# Mutating a nanobody against a four helix bundle protein

The target was a four helix bundle protein from Flavobacteriaceae.

Target sequence: MKDQKFDLEDRLVDFAVSAAIFCRDLPNDSVGVYYGNQLLRSSGSAALNFGELQGTNSDRDFIHKAGLSLKELKESRVNLKILKKLEYANTQKSEGLQDEAEQLIKIIATIIKNKKG

Starting nanobody, numbered sequentially: QLQLVESGGGLVQAGGSLRLSCTASGRITDAGWFRQGPGKEREFVARINGNLDTTYYADSVKGRFTISRDNAKNTLYLQMNSLKSEDTAVYYCAALGPDDASAYWSEFSWGKGTRVTVSS

Backbone model:
Amino acid sequence: MKDQKFDLEDRLVDFAVSAAIFCRDLPNDSVGVYYGNQLLRSSGSAALNFGELQGTNSDRDFIHKAGLSLKELKESRVNLKILKKLEYANTQKSEGLQDEAEQLIKIIATIIKNKKG
Amino acid sequence: QLQLVESGGGLVQAGGSLRLSCTASGRITDAGWFRQGPGKEREFVARINGNLDTTYYADSVKGRFTISRDNAKNTLYLQMNSLKSEDTAVYYCAALGPDDASAYWSEFSWGKGTRVTVSS
Repeated sequence: MKDQKFDLEDRLVDFAVSAAIFCRDLPNDSVGVYYGNQLLRSSGSAALNFGELQGTNSDRDFIHKAGLSLKELKESRVNLKILKKLEYANTQKSEGLQDEAEQLIKIIATIIKNKKG
Repeated sequence: QLQLVESGGGLVQAGGSLRLSCTASGRITDAGWFRQGPGKEREFVARINGNLDTTYYADSVKGRFTISRDNAKNTLYLQMNSLKSEDTAVYYCAALGPDDASAYWSEFSWGKGTRVTVSS
């Protein structure tokens, strides 16, 4: 019986979409616009960089692309922490996004570690 | 490692409804239902992301099945409506806790399954 893969790309897409919806609810002042735009970029880039993993031809290329996705998730996590401390958005959604970013970071770090063997 | 126990399976007539439950030994963050019909490989049914509260369904069950959870009870549900004979299978729940870092369903915690039989 074959195991079915967990579609991690879909999970990262869901994170990017949830982050985008969260950003639309931020206050429309210079602070909200700045951190909102940064979160949109980083969460989207995390998904996009991960999506490129299927096209890699070597472990080195794979580790590099996965590392870019990991970097963007860590940036997203920090950005979410900033927005929470500013009290700029719904606390439950902010905490859910932070928890998801934390788990995705763990997953991708584990994938990279396993690839390095 | 989470321990998961499914319940709620049984015999039901086509067009009927059934609600499956999956009780976990701890908090669930990402979870889903799979099923295995006679002579078939295990297939994906539905997924919920507990951090984001987003859901995802196999095309064959969209509009008929609903995945949900009760965080206070560490319980995952699958509401199955408009059942068809093709839905006959052993249904399995699979889940992660907040400290798990698994990327593949084979590495999730799994229940032992509950049988659903849909008669015509």

All structures and effects on binding described here were predicted by a model, not measured in a laboratory.

## The target's N-terminal region and helical face

Trial 1 introduced Y104R at a binder tyrosine that lay against target K5. Computed binding was essentially unchanged, and the baseline stayed. The arginine formed a salt bridge with target D3 but sat near the positive K5, so attraction and repulsion may have cancelled.

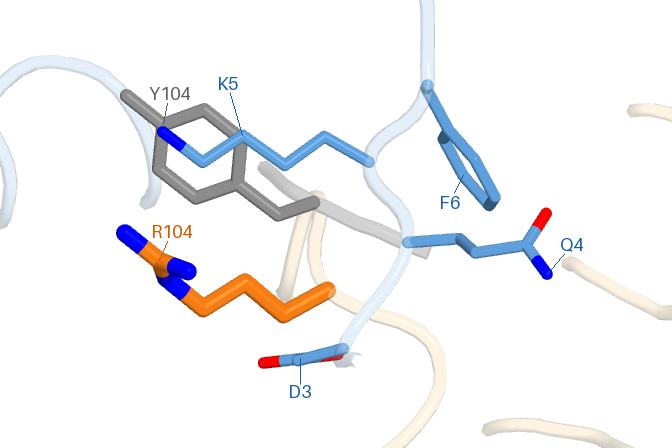
Y104R beside target D3 and K5, with the old side chain gray, the new one orange and target residues blue. In every panel, a dashed line is a polar contact in that particular model; the discussion ignores those that don't recur across predictions.

Trial 2 was N51L+L52K. Binder N51 had hydrogen-bonded to target E100 and Q103, while L52 rested against target D14, S18, L97 and E100. The calculation strongly disfavored the pair. The model could not place the binder reliably; lost hydrogen bonds or lost leucine packing could have been responsible.

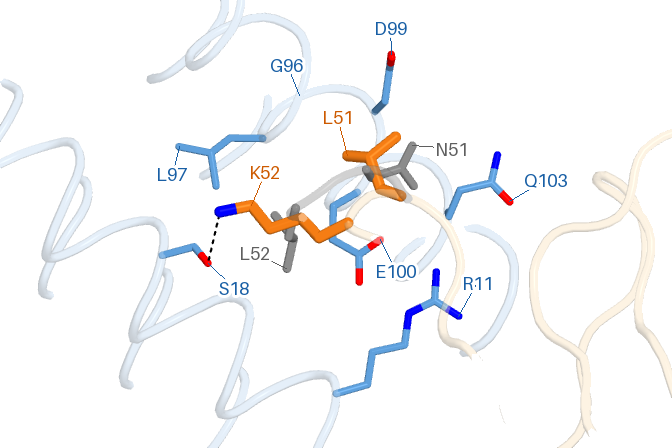
N51L+L52K with target S18, L97, E100 and Q103.

Trial 3, Y104R+F108Y, changed the binder rings touching target K5 and F6, respectively. It was predicted to stabilize the complex and became the baseline. R104 again paired with target D3, Y108 kept the F6 contact, and binder D30 lost its salt bridge to target R11. Since Y104R alone had been neutral, F108Y probably mattered, alone or with the arginine, though no new contact explained why.

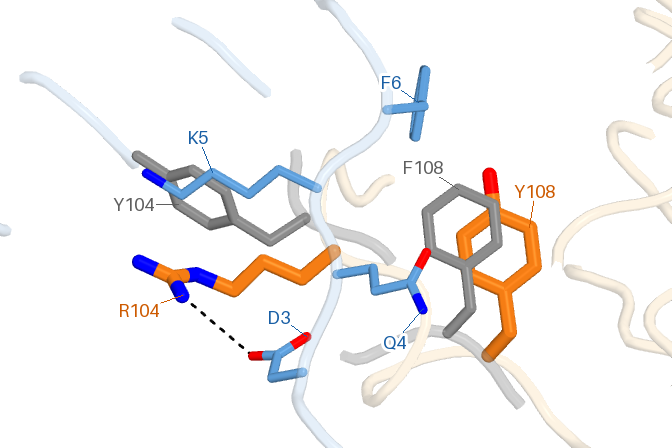
Y104R+F108Y beside target D3, K5 and F6.

Trial 4 made D30L, replacing a binder aspartate now without a lasting partner. Computed binding went up, and the mutation was kept. The leucine lay against target R11 and the binder shifted. Its G97 gained a backbone hydrogen bond to target Q103 and its D99 a salt bridge to target K106, while R104 lost its bridge to target D3. Leucine may have suited the hydrocarbon stretch of R11, or helped through the shift.

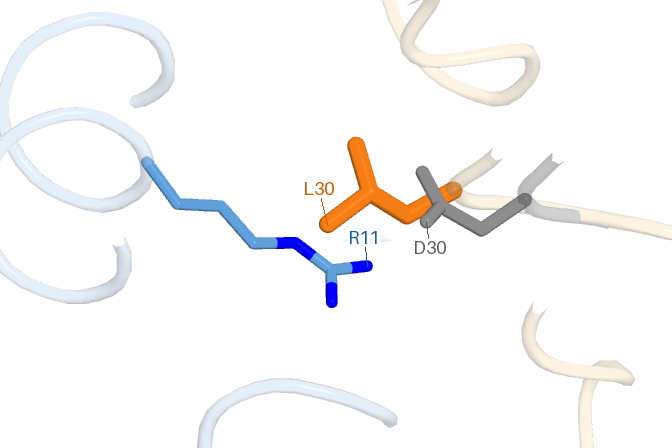
D30L next to target R11.

## The binder loops around target S18, E100 and Q103

In trial 5, P98H replaced a binder proline that grazed target Q103 and K106. The variant was inferior by the score. H98 made a backbone hydrogen bond to Q103, but proline's restraint on the loop may have been worth more.

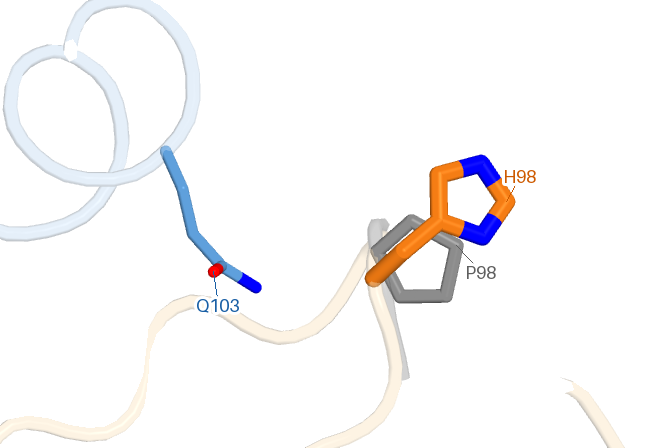
P98H next to target Q103.

Trial 6 was L52W+Y56L. Binder L52 had nestled among target D14, S18, L97 and E100, and binder Y56 had hydrogen-bonded to D14. Computed binding fell sharply. The binder moved, W52 met target Q92 and G96 instead, and L56 held no steady contact. Binder N49 and N51 lost their hydrogen bonds to E100. Tryptophan may have been too bulky, though removing the tyrosine could also have hurt.

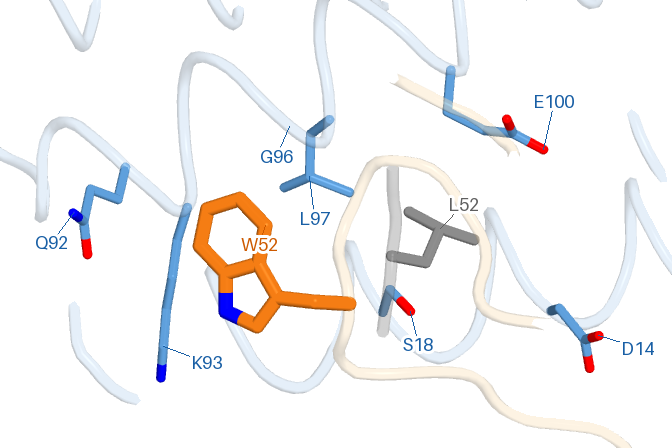
L52W with target D14, S18, Q92, G96 and E100.

Trial 7 introduced R27H+D100W. Binder R27 had no lasting contact in this baseline, and binder D100 made a backbone hydrogen bond to target Q103. The model found this variant far less likely to bind. H27 stayed unengaged, W100 only brushed Q103, and binder T29 and G97 lost their bonds to it, although P98 gained one. Disruption around Q103 was a plausible cause, but neither mutation was tested alone.

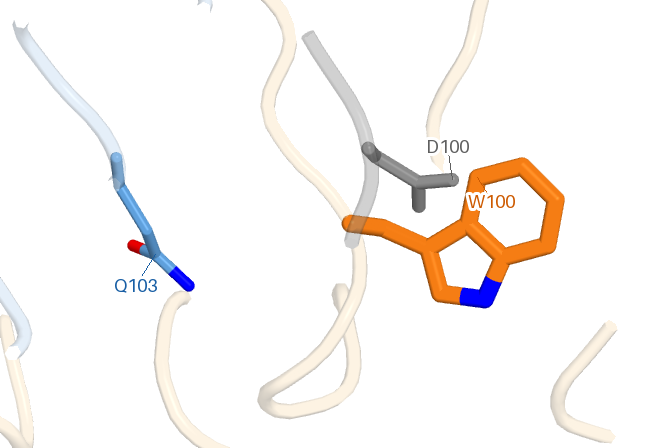
D100W next to target Q103.

Trial 8, L52V+D100I, altered the binder leucine by target S18 and the aspartate bonded to target Q103. It was predicted to destabilize the complex. V52 reached target S18 and E100 but no longer D14 or L97. I100 lost the Q103 bond, as did binder G97, and binder D99 lost its bridge to target K106. Either patch could have accounted for the decline.

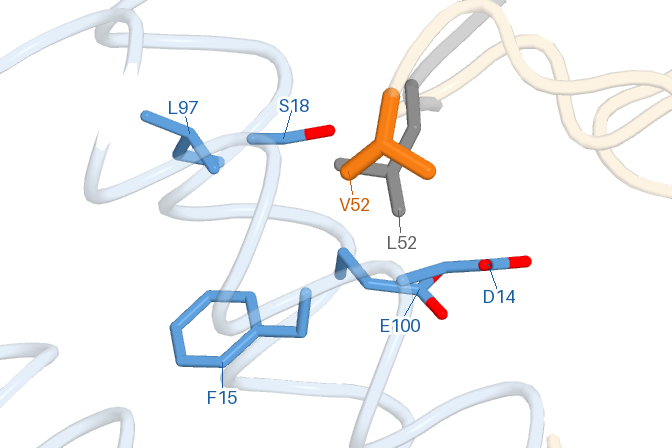
L52V among target D14, S18, L97 and E100.

Trial 9 placed G50V at a binder glycine with no persistent target contact. The calculation favored it, and it joined the baseline. The valine made no steady contact either, but binder L52 now touched target F15, and binder P98 gained a backbone hydrogen bond to target K106. The benefit was probably indirect, perhaps from stiffening the loop carrying L52.

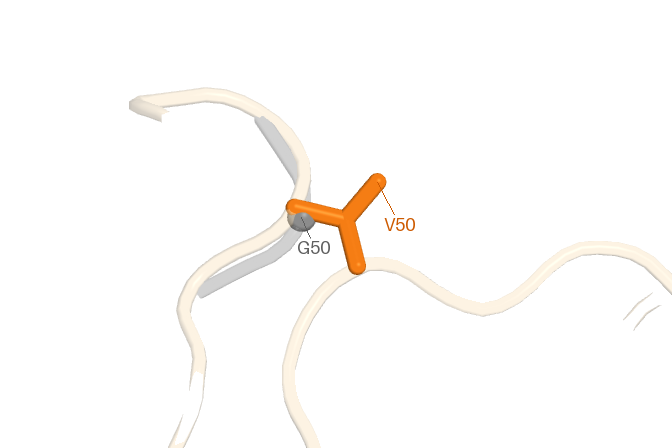
G50V, with no target residue close enough to be drawn.

## The binder surface facing target R11 and D14

In trial 10, Y108V removed a binder ring that by now only skimmed target R11. Computed binding held about level, so Y108 stayed. V108 had no steady partner, while binder L30 and W105 picked up target F6 and W105 let go of target D7. These exchanges may have balanced, and the ring appeared dispensable in this pose.

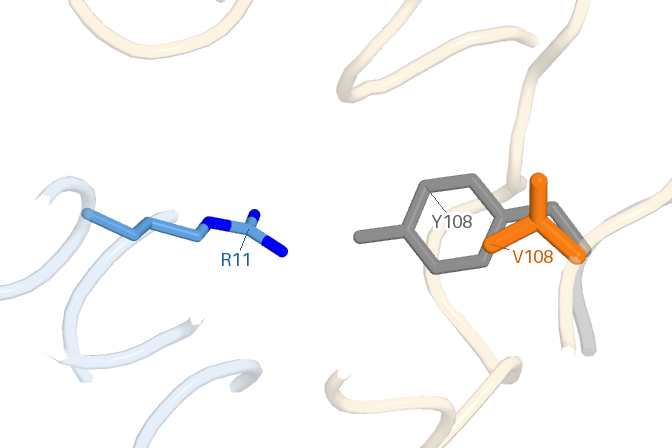
Y108V near target R11.

Trial 11 was R47K+P98L. Binder R47 had formed a salt bridge with target D14, and P98 a backbone hydrogen bond with target K106. The pair was inferior by the score. Both interactions disappeared, leaving K47 at the fringe of target D10 and D14, and L98 grazing target Q103. Lysine's shorter reach or a looser loop could have been responsible.

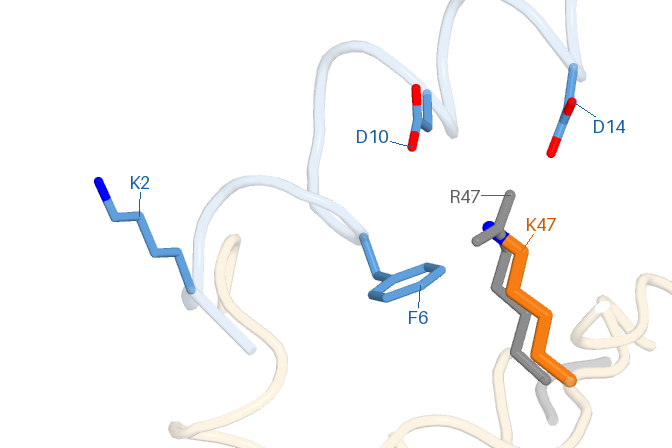
R47K with target F6, D10 and D14.

Trial 12 made T54I, at a binder threonine lightly touching target D14 and S18. The calculation showed no clear preference, and the baseline stood. Isoleucine settled against D14, but binder L52 lost target F15, possibly an even trade.

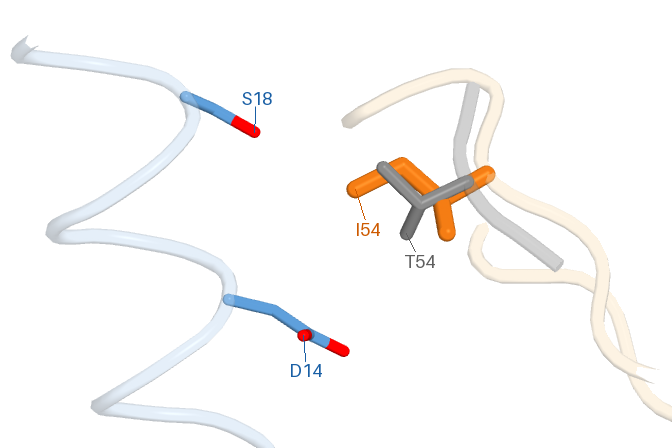
T54I beside target D14 and S18.

Trial 13, Y108W, enlarged the binder ring at the edge of target R11. Computed binding went down. Tryptophan found no lasting contact and nothing changed elsewhere, so the contacts left the decline unexplained.

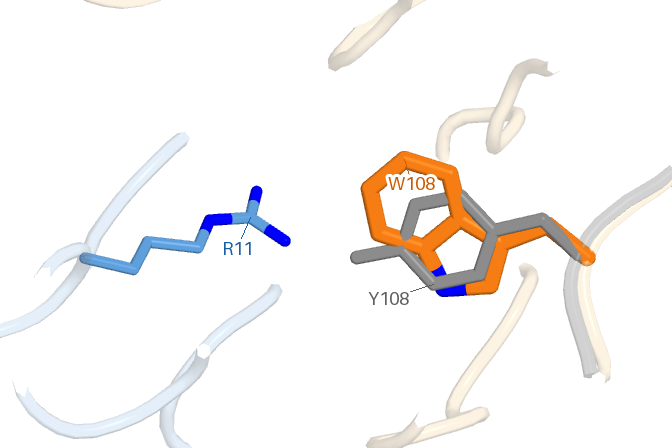
Y108W near target R11.

## The target helix from D99 to I107

Trial 14 introduced N51S, where the binder asparagine lay against target D99 and E100 and hydrogen-bonded to the latter. By the model, the variant was less likely to bind. Serine bonded to target D99 and Q103 instead, while binder G97 and D100 lost their backbone bonds to Q103. It may have drawn that glutamine away from the neighboring loop.

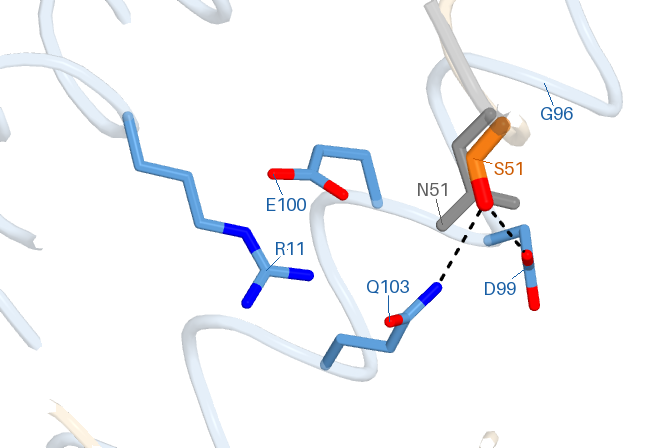
N51S with target D99, E100 and Q103.

Trial 15 was P98E+A101F. Binder P98 had a backbone bond to target K106, and A101 sat against target K106 and I107. The calculation disfavored the pair. F101 kept those neighbors and E98 made a backbone bond to target Q103, but binder T29 and G97 lost their Q103 bonds and binder D99 its K106 bridge. Proline's removal or the added bulk may have rearranged the loop.

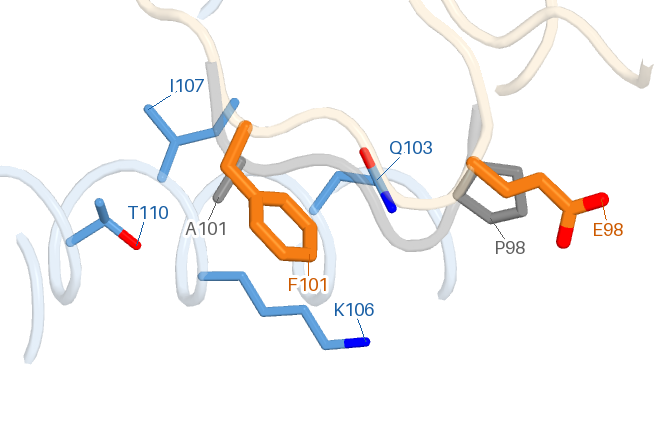
P98E+A101F beside target Q103, K106 and I107.

In trial 16, N49H replaced a binder asparagine hydrogen-bonded to target E100. It was predicted to destabilize the complex greatly. Histidine kept that bond and pressed against E100, but binder L52 lost target F15 and binder P98 its bond to target K106. The ring may have crowded the site, although these changes hardly explained so large a drop.

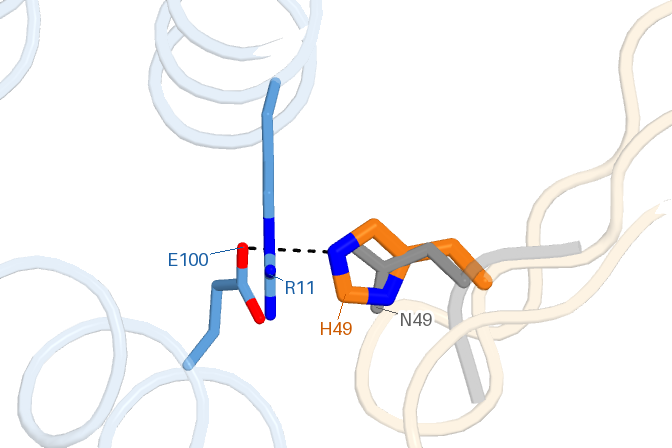
N49H with target R11 and E100.

## The interface as a whole

The best design was that of trial 9, carrying D30L+G50V+Y104R+F108Y. The model found it far more likely to bind than the starting nanobody and predicted its interface confidently.

Final sequence: QLQLVESGGGLVQAGGSLRLSCTASGRITLAGWFRQGPGKEREFVARINVNLDTTYYADSVKGRFTISRDNAKNTLYLQMNSLKSEDTAVYYCAALGPDDASARWSEYSWGKGTRVTVSS

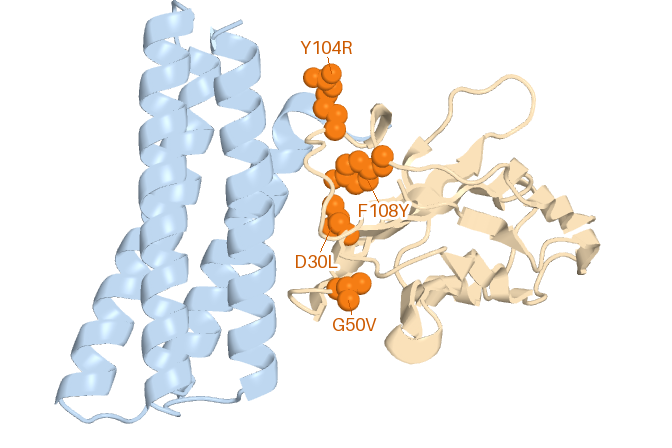
The final complex, with the target pale blue, the binder pale orange and side chains that differ from the start as orange spheres.

The predictions favored a binder with asparagines at 49 and 51 bonding to target E100, arginine at 47 pairing with target D14, and leucine at 52 fitting against target D14, F15, S18 and E100. Binder T29 and the backbone at 97 and 100 held target Q103. Proline at 98 and aspartate at 99 engaged target K106, with alanine at 101 against K106 and I107. Binder W105 met target D7. Support for R47, L52, D100 and A101 came only from paired mutations.

Around this core, the calculation preferred moderate hydrophobic side chains on the binder: leucine at 30 against target R11, and valine at 50 within the loop. Position 108 accepted tyrosine or valine. The predictions argued against tryptophan there, histidine at 49, serine at 51, and every variant that replaced binder L52, P98 or D100. A new local contact was no assurance of better computed binding, especially when existing bonds to target Q103 or K106 were lost.